Scientist: The target is a DUF1795 domain-containing protein from Flavobacterium: MKNLLTKKLFYFLALFVVSFTAVAQDDEDVVEMAPDVVIDMDFNKSIYPESEGNAYFSNQPKAALIGMIIPKKYSELIAEMKKETPEGIKNLKTGEFDNAGKKVFYYTGNVTVENNVEIFMEVLVKHSNENECIVITSMYEPSVKEKFGKEAKRAIISAKVNE

The starting nanobody is: QVQLQESGGGLVQAGGSLRLSCAASGTSFSNALMGWYRQAPGKEREFVAAILLSFFEFYADSVKGRFTISRDNAKNTVYLQMNSLKPEDTAVYYCAVTRRIYLGIGAPDYWGQGTQVTVSS

Co-folded model of the target and the binder:
């Protein structure tokens, strides 16, 4: 009885999760798509042959640096990052530093996509205005850290949205 | 409201090909990771392929060299070209989107309803 009920609840939850995943993932205000607003950033763009909007990437070796504007206060976004994730991040390191009177929060760690691809992630956040943050997400194969590993900090330090 | 609509599934003989499509609507996905997962009966959902932006591609070992992911940003659509299909590829294929890539890339935010792919031996 209990195992059968649990199994039926699991199937109901699996179907319910598929439906709720479509609806619950419309959680408004937690995440916005990056706007079409240009983020000015100073970093070595030449190591990223391709670009699209505020994103810069290399396919060989695999590396990306992506700028986003997130419509949340700094304190709220940092609290979210500390609570929800980083999920599946190994060797997680977090920290904060000051640059020109502005705090920059960061985390780094390794993400494994299905045992086939290991990606090193660096995420840096700074205040843009009272209700917005600039977020830099850098990703690259761990073996190329010497080539790509300094660009996220350079990008976030210089990042600004022109009015 | 975000919506993901898969299409292109069906029945195919081993060695054949199918092309899956997933149209995303409701907001811009230009910085999103878009991809495909699959679930065979009685098994856990597993990663198949993903693409970030126009060409930052990831593949599970089991499909590498046989499947190709691509996307059309103007149509907010991701494609999965599946060649050299095997009976082991039989599954429901789900479109998945991760918008909050800054929280990690291993946990999709949105899922489609799924499309059945059946590969006969």
């Amino acid at each position: 009885m209990k195992n059968l009920l649990t199994k039926k609840l699991f199937y109901f939850l699996a179907l319910f999760v598929v439906s709720f995943t479509a609806v619950a993932q419309d959680d408004e205000d937690v995440v916005e798509m990056a706007p079409d607003v240009v983020i000015d950033m100073d970093f070595n763009k030449s190591i990223y042959p391709e670009s699209e909007g505020n994103a810069y990437f290399s396919n060989q070796p695999k590396a990306a640096l992506i700028g986003m504007i997130i419509p949340k206060k700094y304190s709220e976004l940092i609290a979210e990052m500390k609570k929800e994730t980083p999920e599946g991040i190994k060797n997680l390191k977090t920290g904060e530093f000051d640059n020109a009177g502005k705090k920059v929060f960061y985390y780094t760690g390794n993400v494994t996509v299905e045992n086939n691809v290991e990606i090193f992630m660096e995420v840096l956040v700074k205040h843009s205005n009272e209700n917005e943050c600039i977020v830099i997400t850098s990703m690259y194969e761990p073996s190329v850290k010497e080539k790509f590993g300094k660009e996220a900090k350079r990008a976030i330090i210089s990042a600004k949205v022109n009015e | 409201q975000v919506q993901l609509q898969e299409s292109g599934g069906g029945l195919v003989q081993a060695g054949g090909s199918l092309r899956l499509s997933c149209a995303a609507s409701g907001t811009s996905f230009s910085n999103a990771l878009m991809g495909w997962y699959r679930q065979a009966p009685g098994k856990e959902r597993e990663f198949v392929a993903a693409i970030l932006l126009s060409f930052f591609e990831f593949y599970a070992d089991s499909v590498k060299g046989r499947f190709t992911i691509s996307r059309d940003n103007a149509k907010n659509t991701v494609y999965l070209q599946m060649n050299s299909l095997k009976p082991e590829d039989t599954a429901v294929y789900y479109c998945a989107v991760t918008r909050r890539i800054y929280l990690g890339i291993g946990a999709p935010d949105y899922w489609g309803q799924g499309t059945q792919v059946t590969v006969s031996s």

How does it sit?

Colleague: Numbering runs sequentially along each chain. In the binder's CDR2, Phe56 rests on target Lys62, Ala63, Ala64 and Met139. In CDR3, Ile101 and Tyr102 cover hydrophobic surface, while Arg100 forms salt bridges with target Glu80 and Glu84. All structures and binding effects here are computed, not measured.

Scientist: Binder Asn31 touches target Ile66, and binder Leu103 touches target Met81. Assess whether Asn31Arg with Leu103Phe damages binding.

Colleague: It does; predicted binding suffers badly. Arg31 meets target Pro35, Phe103 meets target Glu80 and Met81, and binder Tyr102 loses hydrophobic contacts as the pose shifts. That loss may matter, but neither replacement can be singled out.

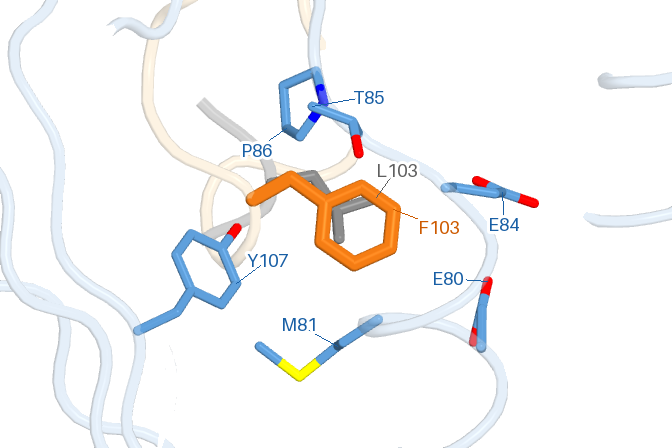
Leu103Phe, old side chain gray and new orange, with target residues including Glu80 and Met81 in blue. Dashes in these pictures mark polar contacts in a single prediction; a bond that most other predictions lack is treated as absent in the text.

Scientist: Binder Leu53 lies against target Ala55 and Phe57. Is Leu53Phe better, worse or the same as the start?

Colleague: Better, by prediction, so it becomes the current lead. The ring keeps those partners and adds target Glu52 and Ile66, coverage that may help in this pose.

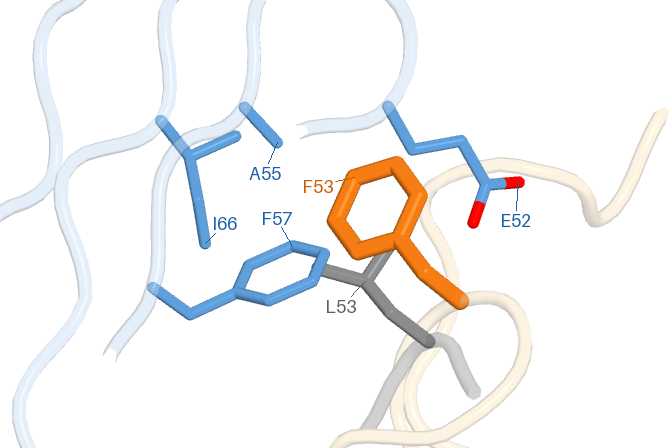
Leu53Phe beside target Glu52, Ala55, Phe57 and Ile66.

Scientist: Binder Glu57 makes a backbone hydrogen bond to target Lys62, and binder Gly106 grazes target Val111. I need something at least as good as the current lead. Does Glu57Asp with Gly106Leu qualify?

Colleague: Yes, it is predicted to surpass it, and both carry forward. Asp57 keeps the bond, Leu106 reaches target Met121, and the pose adjusts. Added hydrophobic contact may help, though the replacements' effects aren't separated.

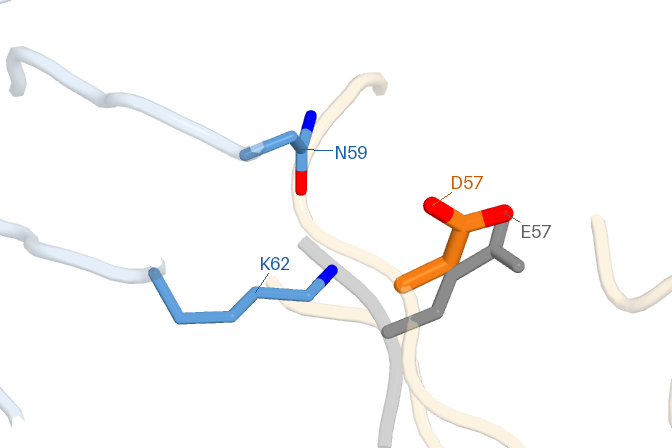
Glu57Asp beside target Asn59 and Lys62.

Scientist: Binder Asp57 holds that bond, while binder Ile101 contacts target Ile66, Met68 and Thr137. Does Asp57Glu with Ile101Thr damage binding?

Colleague: It does, severely, in the prediction. Glu57 retains the bond, but Thr101 only brushes target Thr137. A smaller, polar residue probably suits this greasy patch poorly, although the reversion may contribute.

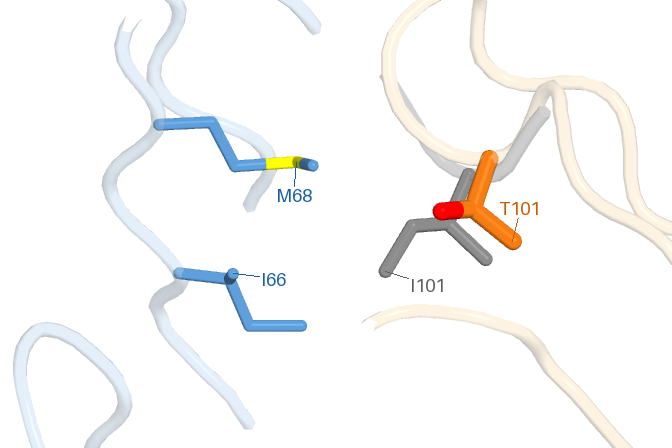
Ile101Thr beside target Ile66 and Met68.

Scientist: Binder Ser28 skims target Glu32. How does Ser28Thr compare with the current lead?

Colleague: About the same in predicted binding, so serine stays. Thr28 finds no lasting partner, suggesting a peripheral position.

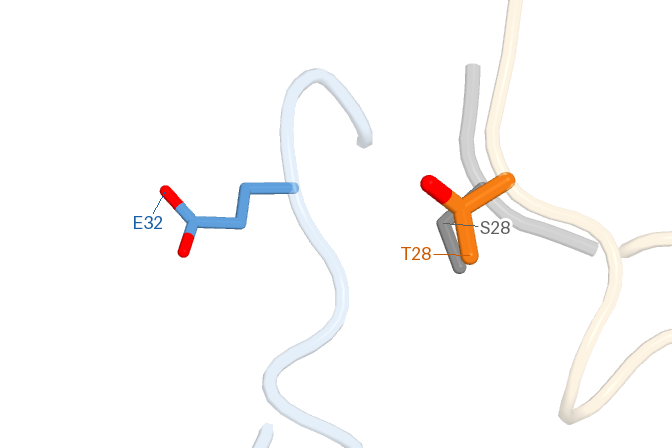
Ser28Thr near target Glu32.

Scientist: Binder Phe56 sits on target Phe57 and Lys62 through Ala64. Binder Tyr110 touches target Gln25 and hydrogen-bonds to target Asp29. Does Phe56Ser with Tyr110His at least match the current lead?

Colleague: No, it is predicted to fall far short. The binder shifts, Ser56 merely grazes target Leu9, and His110 has no stable contact. Losing either large aromatic side chain could be responsible.

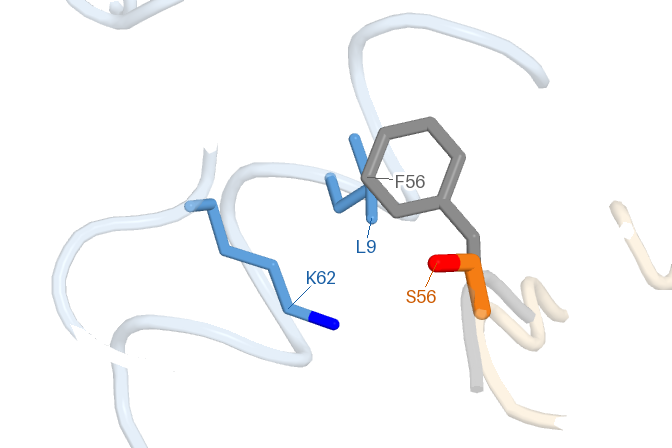
Phe56Ser near target Leu9 and Lys62, with the old binder laid onto the new pose.

Scientist: Binder Gly104 lightly touches the target around Tyr107 and Met121, and binder Ile105 contacts target Glu84 and Pro86. Assess whether Gly104Phe with Ile105Thr hurts.

Colleague: It does; modelled binding suffers. Phe104 lies across a broad target patch including Ile89, Tyr107 and Met121, while Thr105 keeps target Pro86. However, binder Ile101 loses its backbone hydrogen bond to target Thr137. The ring may displace the loop, or the isoleucine may be missed.

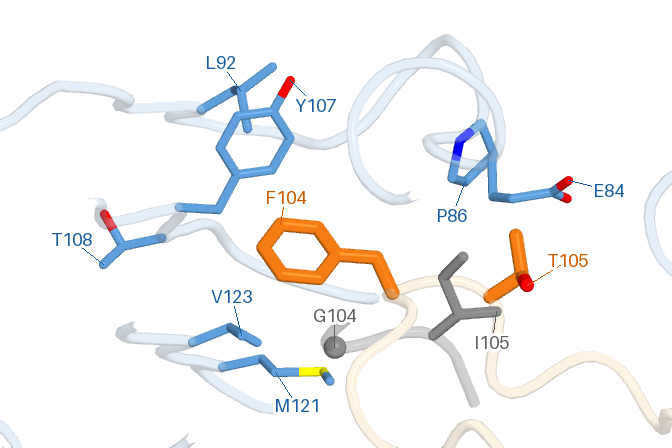
Gly104Phe and Ile105Thr among target Glu84, Pro86, Tyr107 and Met121.

Scientist: Back to binder Tyr110, on target Gln25 and Asp29. Is Tyr110Asn better, worse or the same?

Colleague: Worse, as computed. Asn110 makes no persistent contact, probably being too short to supply tyrosine's packing and hydrogen bond.

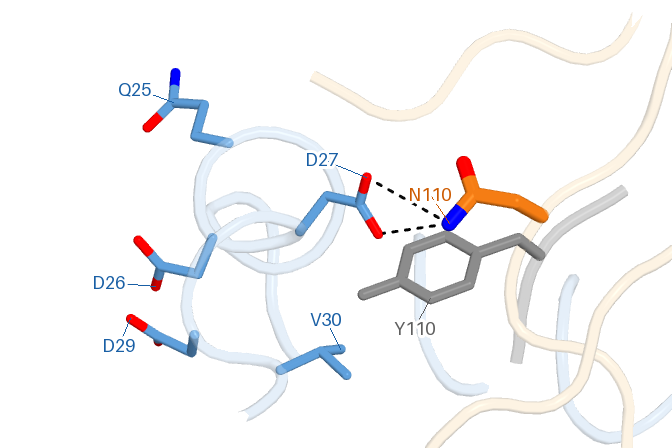
Tyr110Asn near target Gln25, Asp29 and Val30.

Scientist: Binder Phe53 covers target Glu52, Ala55, Phe57 and Ile66, while binder Gly104 still brushes the target around Tyr107. Is Phe53Gly with Gly104Ser at least as good as the current lead?

Colleague: Yes, this mutant is predicted to beat it, and takes over. Gly53 only skims target Glu52 and Phe57, and Ser104 has no regular partner, so their contacts don't explain the gain. Repositioning might: binder Asn31 now hydrogen-bonds to target Glu32 and touches target Ile66 and Met68.

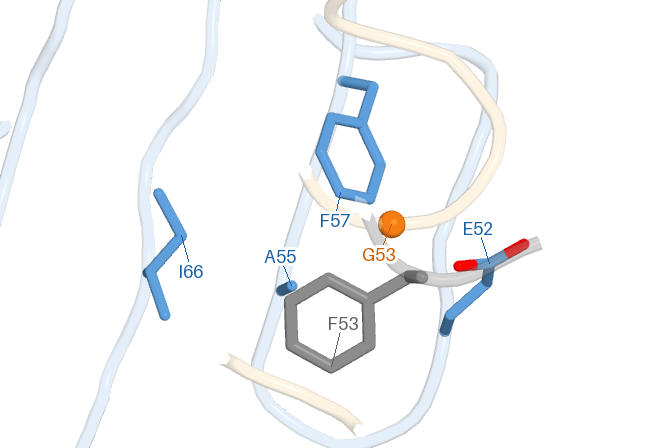
Phe53Gly beside target Glu52, Ala55, Phe57 and Ile66.

Scientist: Binder Arg99 leans on target Val31. Does Arg99Pro damage binding?

Colleague: It doesn't; predicted binding is stable, though arginine stays. Pro99 just grazes target Met68, so the old contact seems dispensable.

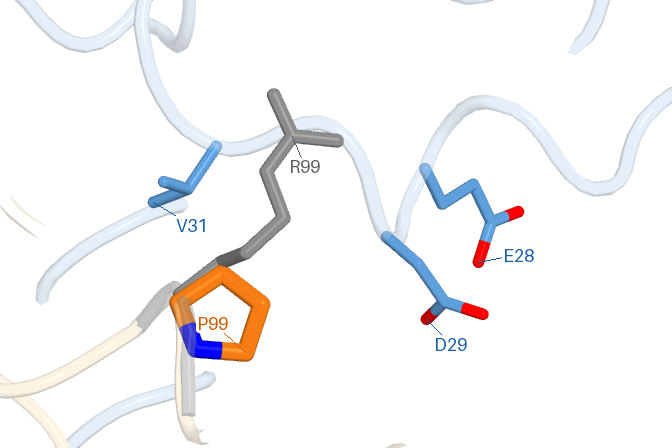
Arg99Pro near target Glu28, Asp29 and Val31.

Scientist: Binder Ser30 hardly reaches target Pro35. Is Ser30His better, worse or the same?

Colleague: The same, by prediction, and it isn't kept. His30 settles against that proline, but binder Arg99 and Ile101 lose some packing, perhaps cancelling the gain.

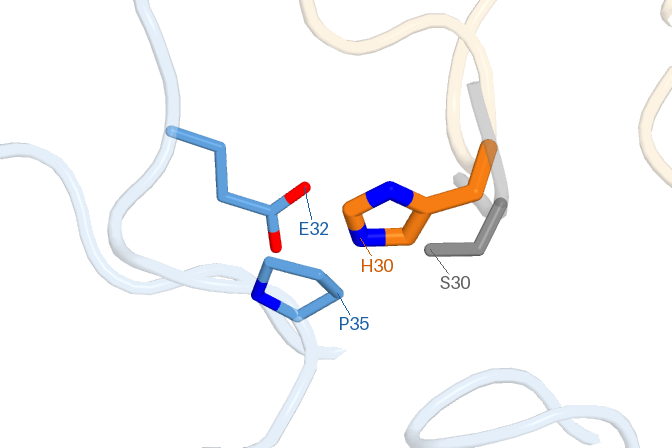
Ser30His beside target Glu32 and Pro35.

Scientist: Binder Phe56 now nestles among target Phe57, Lys62, Ala63, Ala64, Ile119 and Met139. Does Phe56Asp clear the bar set by the current lead?

Colleague: No, it is expected to fall far below. No reliable placement emerges, so its contacts are unknown. A small, charged group is presumably ill suited to this largely nonpolar site.

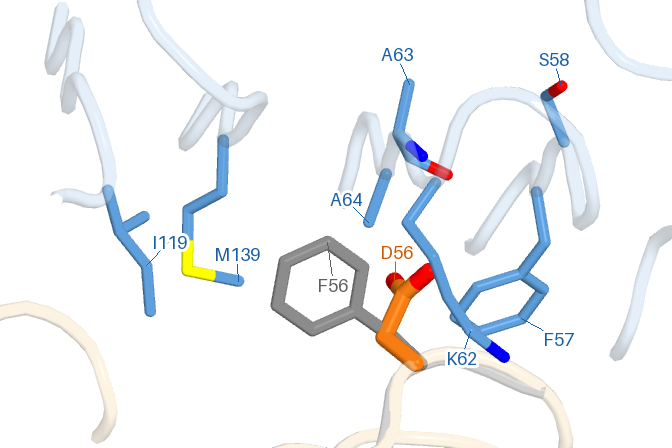
Phe56Asp laid onto the earlier pose, among target Phe57, Lys62, Ile119 and Met139.

Scientist: Binder Arg99 and Arg100 touch target Val31, and the latter pairs with target Glu80 and Glu84. Assess whether Arg99Tyr with Arg100Val harms binding.

Colleague: It does; computed binding drops sharply, in a different pose. Tyr99 brushes target Val17, while Val100 meets target Met68 and makes a backbone hydrogen bond to target Thr137. Since position 99 tolerates proline, the lost salt bridges are a plausible cause, though tyrosine may also interfere.

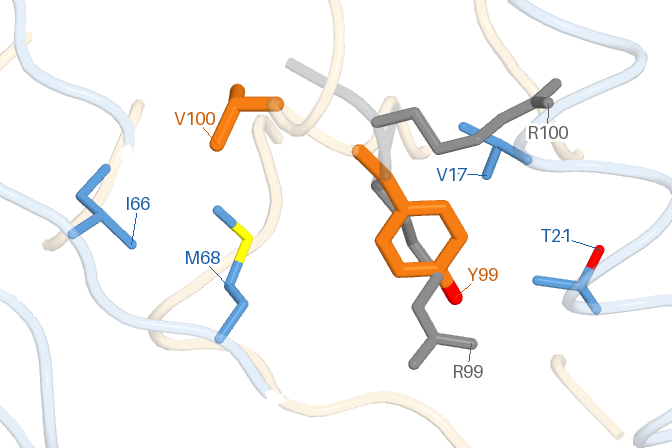
Arg99Tyr and Arg100Val near target Val17 and Met68, with the old binder laid onto the new pose.

Scientist: Binder Ile101 rests on target Ile66, Met68 and Thr137, while binder Asp109 has no consistent partner. How does Ile101Val with Asp109Lys compare?

Colleague: Far worse, in the prediction. Val101 no longer reaches target Ile66, Lys109 skims target Asp29, and binder Arg99 takes over Arg100's salt bridge to target Glu84. Either reduced packing or the charge reversal could be unsettling the loop.

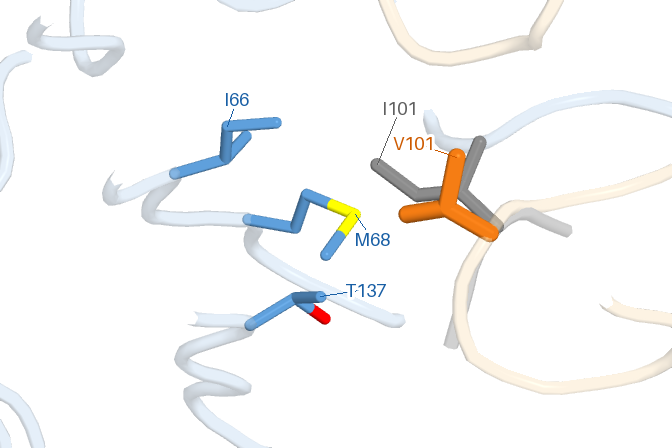
Ile101Val beside target Ile66, Met68 and Thr137.

Scientist: Binder Leu103 contacts target Glu80, Met81 and Glu84, with backbone hydrogen bonds to target Thr85 and Tyr107. Does Leu103Phe alone measure up to the current lead?

Colleague: Yes, it is predicted to match it; leucine stays. Phe103 lies on target Met81, Glu84 and Pro86 and keeps the bond to target Tyr107. This casts suspicion on Asn31Arg in the earlier pair, although the background differs.

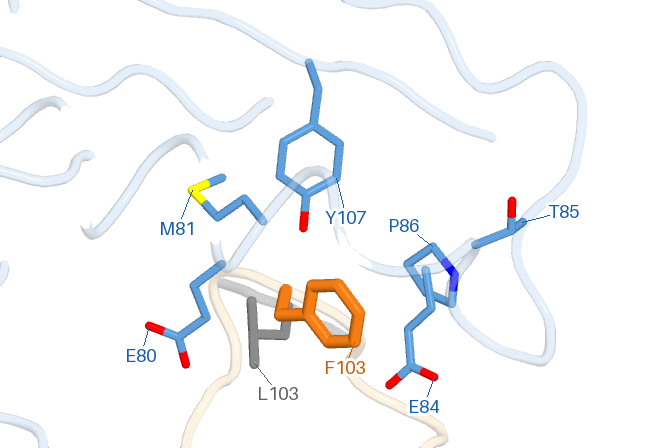
Leu103Phe among target Met81, Glu84, Pro86 and Tyr107.

Scientist: Starting from those same leucine contacts, does Leu103Ile damage binding?

Colleague: It doesn't; modelled binding holds, and the current lead is unchanged. Ile103 keeps target Met81 and the backbone bond to target Tyr107, suggesting that several hydrophobic shapes fit.

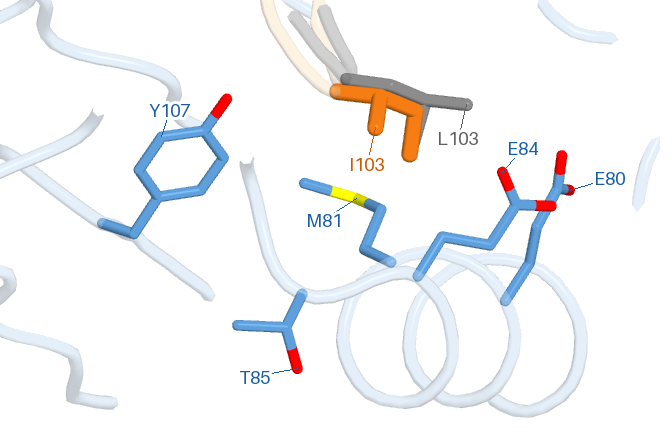
Leu103Ile among target Glu80, Met81, Glu84 and Tyr107.

Scientist: Which design is best overall?

Colleague: The one carrying Leu53Gly, Glu57Asp, Gly104Ser and Gly106Leu. Its interface is confidently modelled, and it is predicted to bind far better than the start: QVQLQESGGGLVQAGGSLRLSCAASGTSFSNALMGWYRQAPGKEREFVAAILGSFFDFYADSVKGRFTISRDNAKNTVYLQMNSLKPEDTAVYYCAVTRRIYLSILAPDYWGQGTQVTVSS

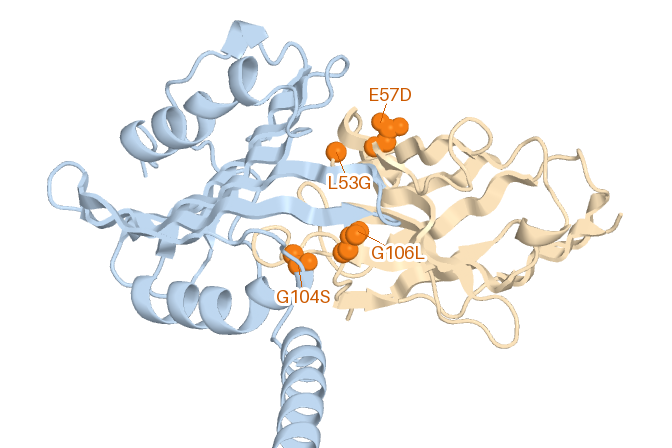
The final complex, target pale blue and binder pale orange, with side chains that differ from the start as orange spheres.

Scientist: What does this target want from a binder?

Colleague: The predictions favor hydrophobic anchors in CDR2 and CDR3. The clearest is binder Phe56, against target Phe57, Ile119 and Met139. Paired replacements also point to isoleucine at 101 for target Ile66 and Met68, and arginine at 100 for target Glu80 and Glu84. Binder Tyr102 looks important from contacts alone, and tyrosine beats asparagine at 110 in an earlier pose.

Binder position 103 accepts leucine, isoleucine or phenylalanine, and 28, 30 and 99 tolerate the single replacements tried. Asp57 with Leu106, and Gly53 with Ser104, are favored as pairs. The predictions argue against small polar or charged residues at 56 and, less certainly, against shrinking 101 or removing the charge at 100. Nor do they reward bulk simply because it touches more of the target.